The target was a UspA family nucleotide-binding protein from Haloarculaceae.

Target sequence: MVETILIPTDGSEHGQRAAAYAIALAEREGATLHALYVVDTDEFGEPALSSTEVIVAEEEDRGRKVLSAVAEAAGRRGVSVKTTCCHGIPEETIEAHADEIGADLIVLGERGQTHERREGTVTRELREDDDRVVTIGDI

Starting minibinder sequence: QDLIEEIREAMRRHGAKDVAKVEYKDRGGRSRAILVLFSDDEDDVVALIELTEEQREELKRILEEAQ

Backbone model:
């Protein structure tokens, strides 16, 4: 039985597929859906926030738009969604939030179209470290 | 290839243009696999089809042979 689903989202194309799956699953199971956007503070050296509030505000605005799109898609299927924007290292933040909400599943895309190695690393590390993680991928 | 034909029939039945797979463990620790059928419109999900254990194992074998 799945009661609480976490969909971390970054607005990428493959993340859209993961969100679409998470919404459909929540509808089928009658589960609560949580959408999370992480403002990534893990850069070479120090987080950019320590030096520029404008960039953080822009990323937070981007996160709100991404989360709003997920909420709209969920609403079209009658699924309520709770949205959250957090700052931090993505994999650590995702796991901490999942613990906080009591998530049964964390839905991730297997990889994005951007070829960003960092995105693939987050998915792989989470899949290896956390048995709540499911990935949606091509056949 | 009974499974491939079943997938194709399901895609025709639901008007799907693409398919993806999700594997996870339920709360009882059982491995589950779901086919996610997408329409050609903005990756909308039109069906979730749970695979039997036999079908899941057959799909793994087919994918391994394709590599």
């Amino acid at each position: 039985m799945v009661e609480t689903i976490l969909i971390p989202t970054d607005g990428s194309e493959h993340g859209q597929r993961a969100a679409a799956y998470a919404i459909a699953l929540a509808e089928r199971e009658g589960a609560t859906l949580h959408a999370l956007y992480v403002v990534d503070t893990d850069e070479f050296g120090e987080p950019a926030l320590s030096s520029t509030e404008v960039i953080v505000a822009e990323e937070e605005d981007r996160g709100r738009k991404v989360l709003s799109a997920v909420a709209e898609a969920a609403g079209r299927r009658g699924v309520s969604v709770k949205t959250t924007c957090c700052h931090g290292i993505p994999e650590e933040t995702i796991e901490a939030h999942a613990d906080e909400i009591g998530a049964d599943l964390i839905v991730l895309g297997e990889r994005g179209q951007t070829h960003e190695r960092r995105e693939g690393t987050v998915t792989r590390e989470l899949r290896e470290d956390d048995d709540r993680v499911v990935t949606i991928g091509d056949i | 290839q009974d499974l491939i034909e079943e997938i194709r029939e399901a895609m025709r039945r639901h008007g799907a243009k693409d398919v993806a797979k999700v594997e996870y463990k339920d709360r009882g620790g059982r491995s589950r696999a779901i086919l996610v059928l997408f329409s050609d419109d903005e990756d909308d999900v039109v069906a979730l089809i749970e695979l039997t254990e036999e079908q899941r194992e057959e799909l793994k074998r087919i994918l391994e042979e394709a590599q």

All structures were computed, and effects on binding were inferred from those models rather than measured.

The first candidate, D43R/L48G, left predicted affinity essentially unchanged. Binder loop residue Asp43 had only grazed target Ala20, whereas arginine formed a salt bridge with target Glu13 and lay against the like-charged Arg17. Glycine gave up the contacts of binder Leu48 with target Tyr21, Ala24 and Arg28. These effects may have offset each other, and the starting sequence remained the working design.

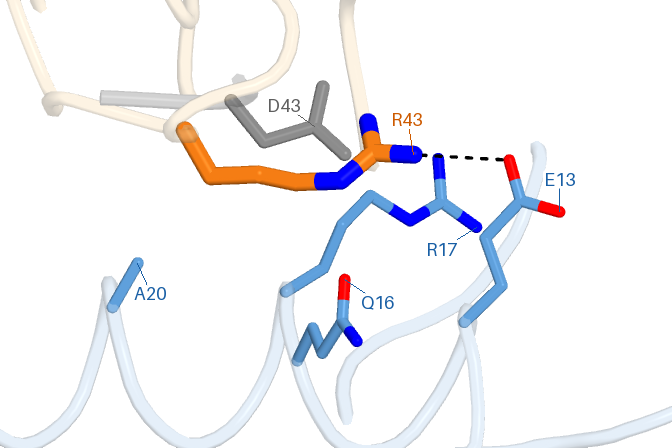
D43R is shown with target Glu13, Gln16, Arg17 and Ala20, with the old side chain gray, the new one orange and target residues blue. Only one of the repeated predictions is pictured each time, with dashes for its possible hydrogen bonds; the discussion ignores those that don't recur across predictions.

A20R/F38M gave a predicted loss. In the binder's first strand, Arg20 kept alanine's contact with target Ile136 and paired with Asp138, but brought positive charge near Arg17, which lost its salt bridge to binder Asp18. In the second strand, Met38 retained phenylalanine's contact with target Arg17 but not with Ile136. Either repulsion or poorer packing could have been responsible.

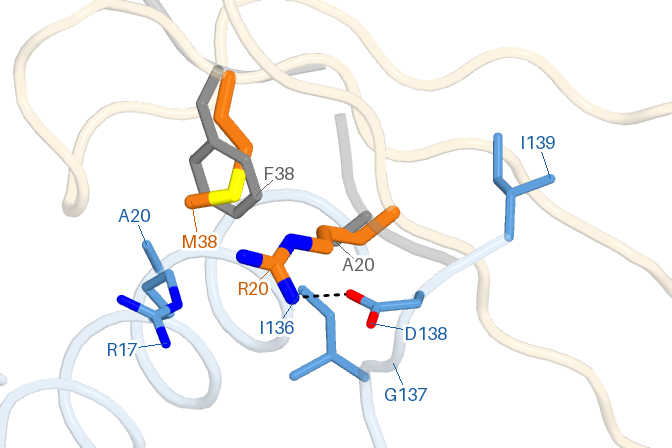
A20R and F38M are shown with target Arg17, Ala20 and Ile136 through Ile139.

Y24K/V45Q produced a large predicted loss, and the complex could not be modelled reliably. Binder Tyr24 had rested against target Leu105 and Val134, while loop residue Val45 had covered target Ala20 and Ala24 and hydrogen-bonded through its backbone to Arg77. Flexible polar side chains probably suited these nonpolar patches poorly, although their separate effects were unresolved.

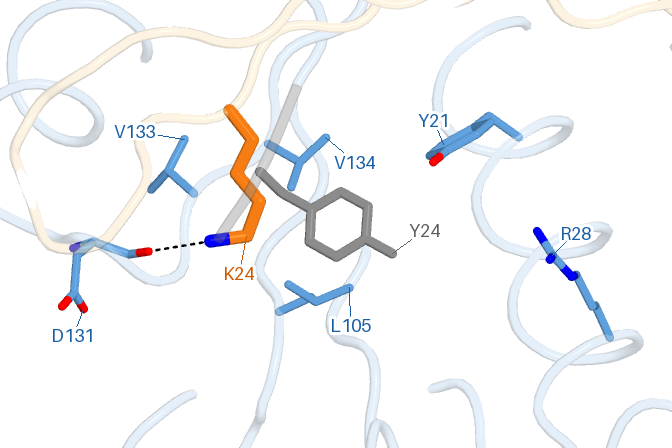
Y24K is shown with target Tyr21, Arg28, Leu105, Asp131, Val133 and Val134.

With A20L/L48F, predicted affinity stayed about level. Binder Leu20 extended alanine's contact with target Ile136 to Arg17 and Gly137. Phe48, in the third strand, kept leucine's partners and also reached target Leu25, while binder Arg27 lost its salt bridge to target Asp104. The added bulk was accommodated without evident benefit.

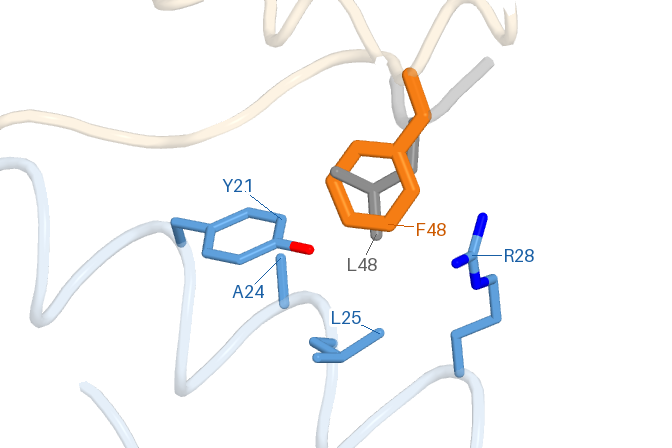
L48F is shown with target Tyr21, Ala24, Leu25 and Arg28.

Predicted affinity was lower for I34V/L48V. Binder residue 34 only brushed target Tyr21 in either form, but Val48 no longer reached the helix that leucine had contacted. Since glycine had been tolerated there alongside D43R, lost packing alone was an incomplete explanation; valine's branching near the backbone may also have mattered.

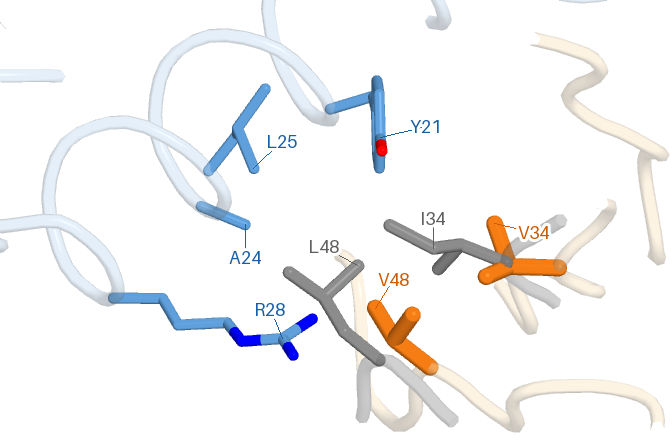
L48V and I34V are shown with target Tyr21, Ala24, Leu25 and Arg28.

A20L/L35P also led to a predicted loss. Binder Leu20 made the same contacts as before, while Pro35 abandoned leucine's marginal contact with target Ile139. Binder Val22 and Val36 lost contact with target Val134 and Ile136, respectively. Proline lacks a backbone amide hydrogen and may have distorted the second strand.

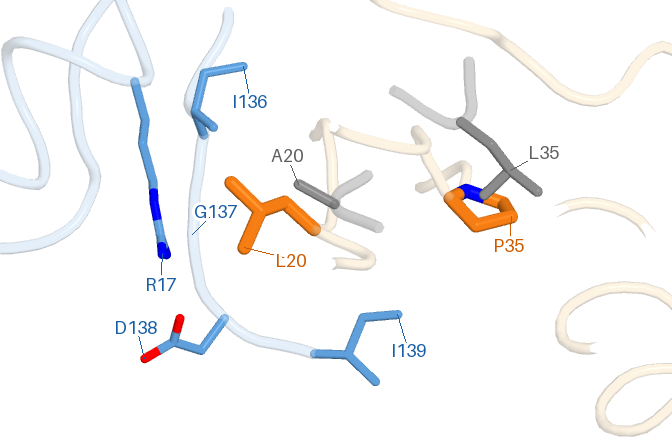
A20L and L35P are shown with target Arg17 and Ile136 through Ile139.

E42I/D43N yielded a predicted gain and became the working design. Binder Glu42 had made no persistent contact, whereas isoleucine lay against target Gln16 and Arg17. Asn43 remained peripheral, skimming target Gln16 and Ala20, and binder Lys21 lost contact with target Ile139. Nonpolar packing from the loop, or removal of its two negative charges, could have explained the gain.

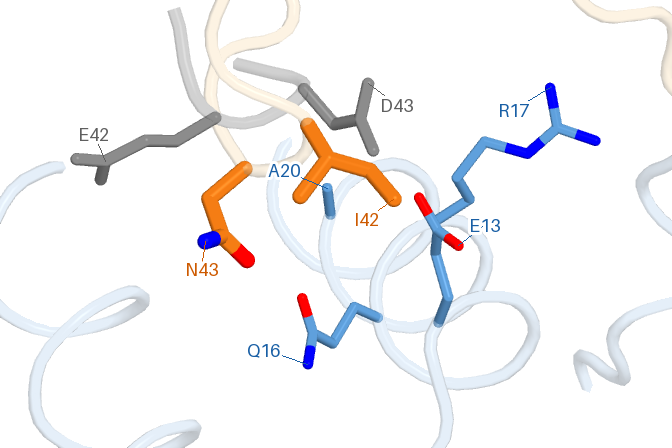
E42I and D43N are shown with target Glu13, Gln16, Arg17 and Ala20.

Against this new working design, K21Y/E23D lowered predicted affinity. Binder Tyr21 preserved lysine's backbone hydrogen bond to target Gly137 and added packing along Gly137, Asp138 and Ile139. Binder residue 23 stayed at the margin of target Val134 and Thr135. The contacts did not explain the loss.

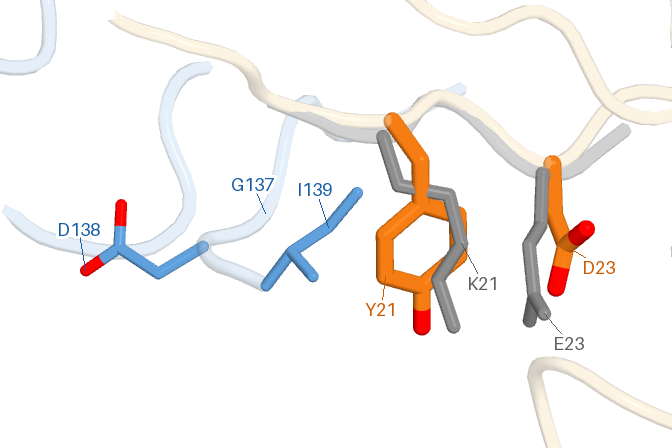
K21Y and E23D are shown with target Gly137, Asp138 and Ile139.

A large predicted loss followed E23K/L48V. Binder Lys23 gained a backbone hydrogen bond to target Thr135, but Val48 kept only a faint contact with target Ala24. Binder Ala20, Val22 and Val36 all lost contact with target Ile136, suggesting that the sheet had shifted away from a central hydrophobic residue.

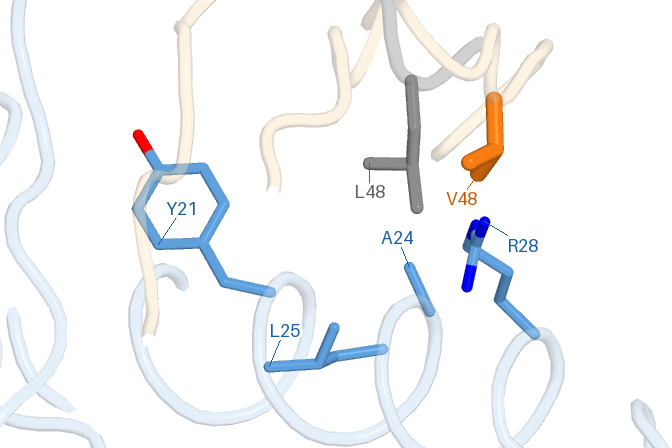
L48V is shown with target Tyr21, Ala24, Leu25 and Arg28.

A20D/E23D raised predicted affinity and was carried forward with E42I/D43N as the working design. Binder Asp20 retained alanine's contact with target Ile136, reached Gly137 and formed a salt bridge with Arg17, despite the like charge of nearby Asp138. Asp23 remained marginal, as glutamate had been. Given the earlier arginine and leucine candidates, complementing target Arg17 was the likeliest explanation, although A20D was not tested alone.

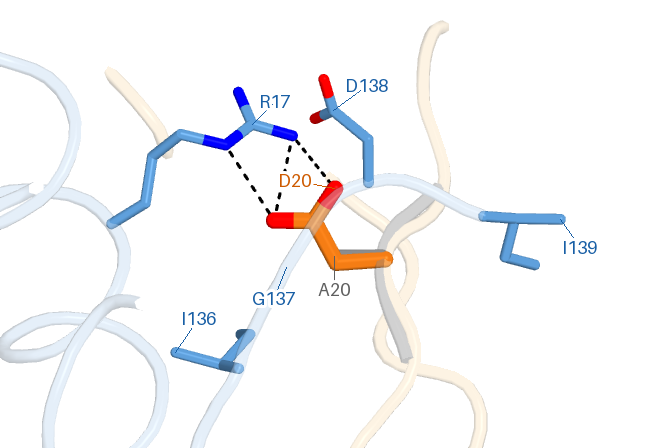
A20D is shown with target Arg17 and Ile136 through Ile139.

Predicted affinity was much lower with V22A/L48I. Binder Val22 had spanned target Tyr21, Val134 and Ile136, but alanine reached only Tyr21. Ile48 kept target Tyr21 and Ala24 while losing Arg28. Both substitutions thinned the packing, and isoleucine shared the branching of the valine previously tried at position 48.

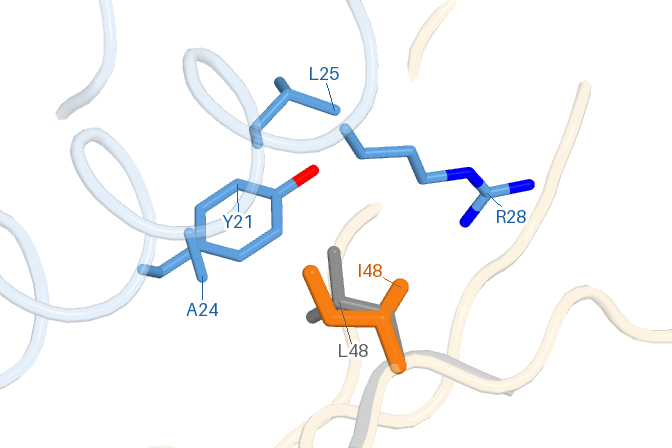
L48I is shown with target Tyr21, Ala24, Leu25 and Arg28.

K21Y/V36I likewise caused a large predicted loss. Binder Tyr21 again lay along target Gly137 to Ile139, and Ile36 kept valine's contacts with target Tyr21 and Ile136. However, binder Phe38 separated from target Ile136, and Leu63, in the second helix, from Ile139. The larger side chains may have displaced their neighbours.

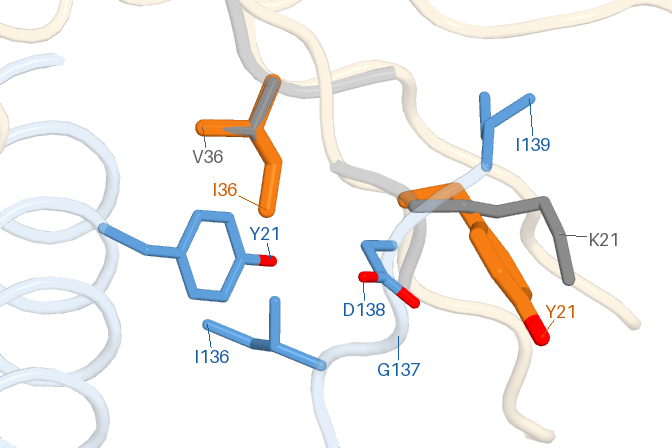
K21Y and V36I are shown with target Tyr21 and Ile136 through Ile139.

For K21Y/V22A, the outcome was a predicted loss. Binder Tyr21 added a hydrogen bond to target Glu110, but Ala22 again failed to reach target Val134 and Ile136, and binder Phe38 also lost Ile136. The new polar contact apparently did not compensate for the weakened hydrophobic centre.

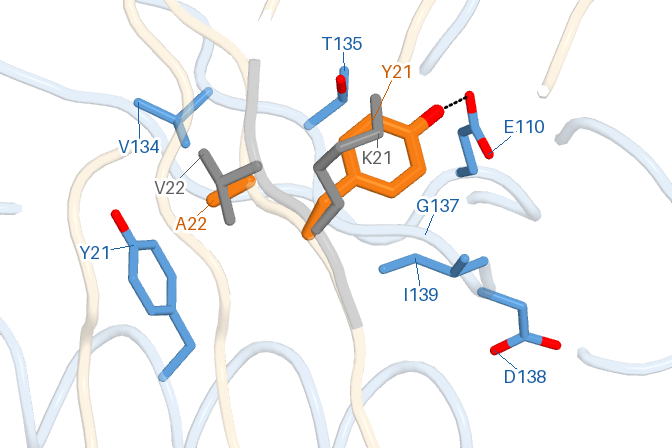
K21Y and V22A are shown with target Tyr21, Glu110, Val134, Thr135 and Gly137 through Ile139.

K21Y/A66R sharply reduced predicted affinity. Binder Tyr21 kept the backbone bond to target Gly137 and rested on Ile139, which Arg66 only grazed from a previously noncontacting position in the second helix. Binder Arg32 came close to the like-charged target Arg28, but these changes did not clearly account for so large a loss.

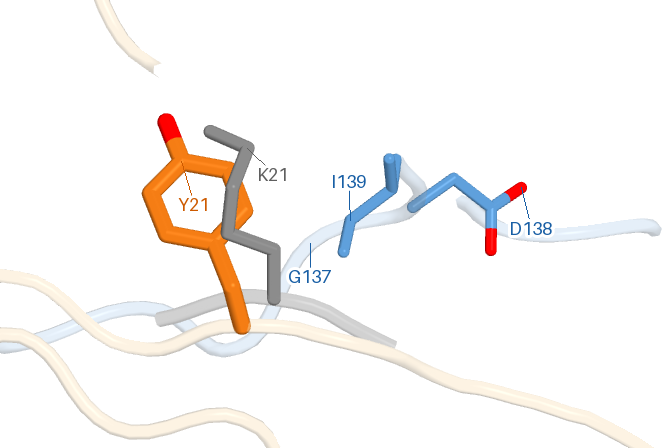
K21Y is shown with target Gly137, Asp138 and Ile139.

S31P/V36I resulted in a large predicted loss. Binder residue 31 had no lasting target contact as either serine or proline. Ile36 retained target Tyr21 and Ile136, but binder Phe38 again lost Ile136, consistent with crowding by the extra methyl group.

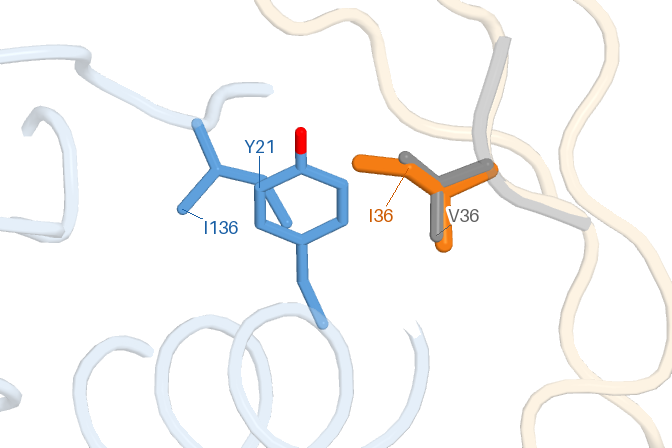
V36I is shown with target Tyr21 and Ile136.

S31P/A66R made little difference to predicted affinity, and the working design was retained. Neither binder position engaged the target steadily before or after substitution. This tolerance pointed to V36I and K21Y as the likelier causes of the losses in the two preceding candidates.

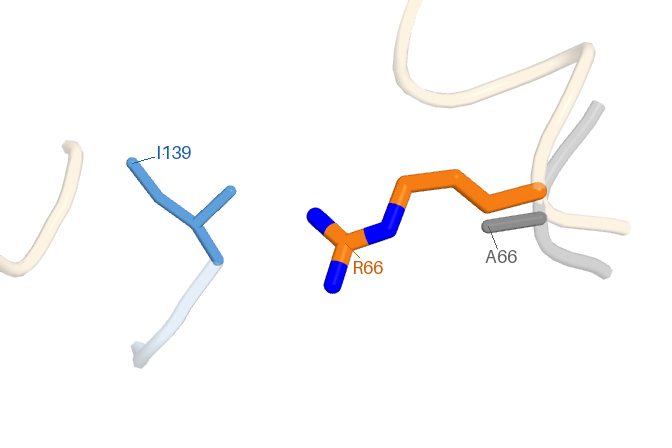
A66R is shown with target Ile139.

The best design combined A20D/E23D/E42I/D43N, with a confidently modelled interface and much higher predicted affinity than the start.

Final sequence: QDLIEEIREAMRRHGAKDVDKVDYKDRGGRSRAILVLFSDDINDVVALIELTEEQREELKRILEEAQ

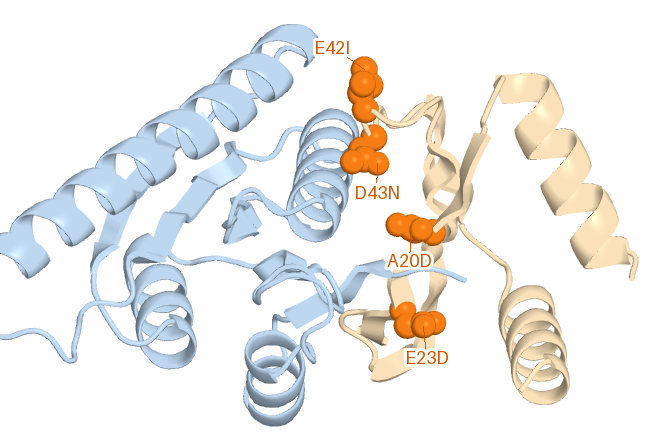
The whole final complex is shown with the target pale blue, the binder pale orange and side chains that differ from the start as orange spheres.

Overall, the predictions favored a binder sheet that covered target Tyr21, Val134 and Ile136 and hydrogen-bonded to the backbone of Gly137 through binder Lys21. The hydrophobic centre was best served by valines at binder positions 22 and 36, flanked by Tyr24 and Phe38. Binder Val45 and Leu48 covered the target helix around Ala24, with phenylalanine also tolerated at 48, while Val19 and Leu63 enclosed target Ile139. Target Arg17 favored acidic partners, supplied by binder Asp18 and Asp20. The uncharged Ile42/Asn43 loop was also favored, although Ile42's packing did not persist in the final model.

Although substitutions were always tested in pairs, the predictions argued against shrinking binder Val22, enlarging Val36, or placing arginine at 20, tyrosine at 21, proline at 35, or valine or isoleucine at 48. They also disfavored making positions 24 and 45 polar together. Preserving the fit around target Ile136 while complementing Arg17 appeared more useful than simply adding contacts.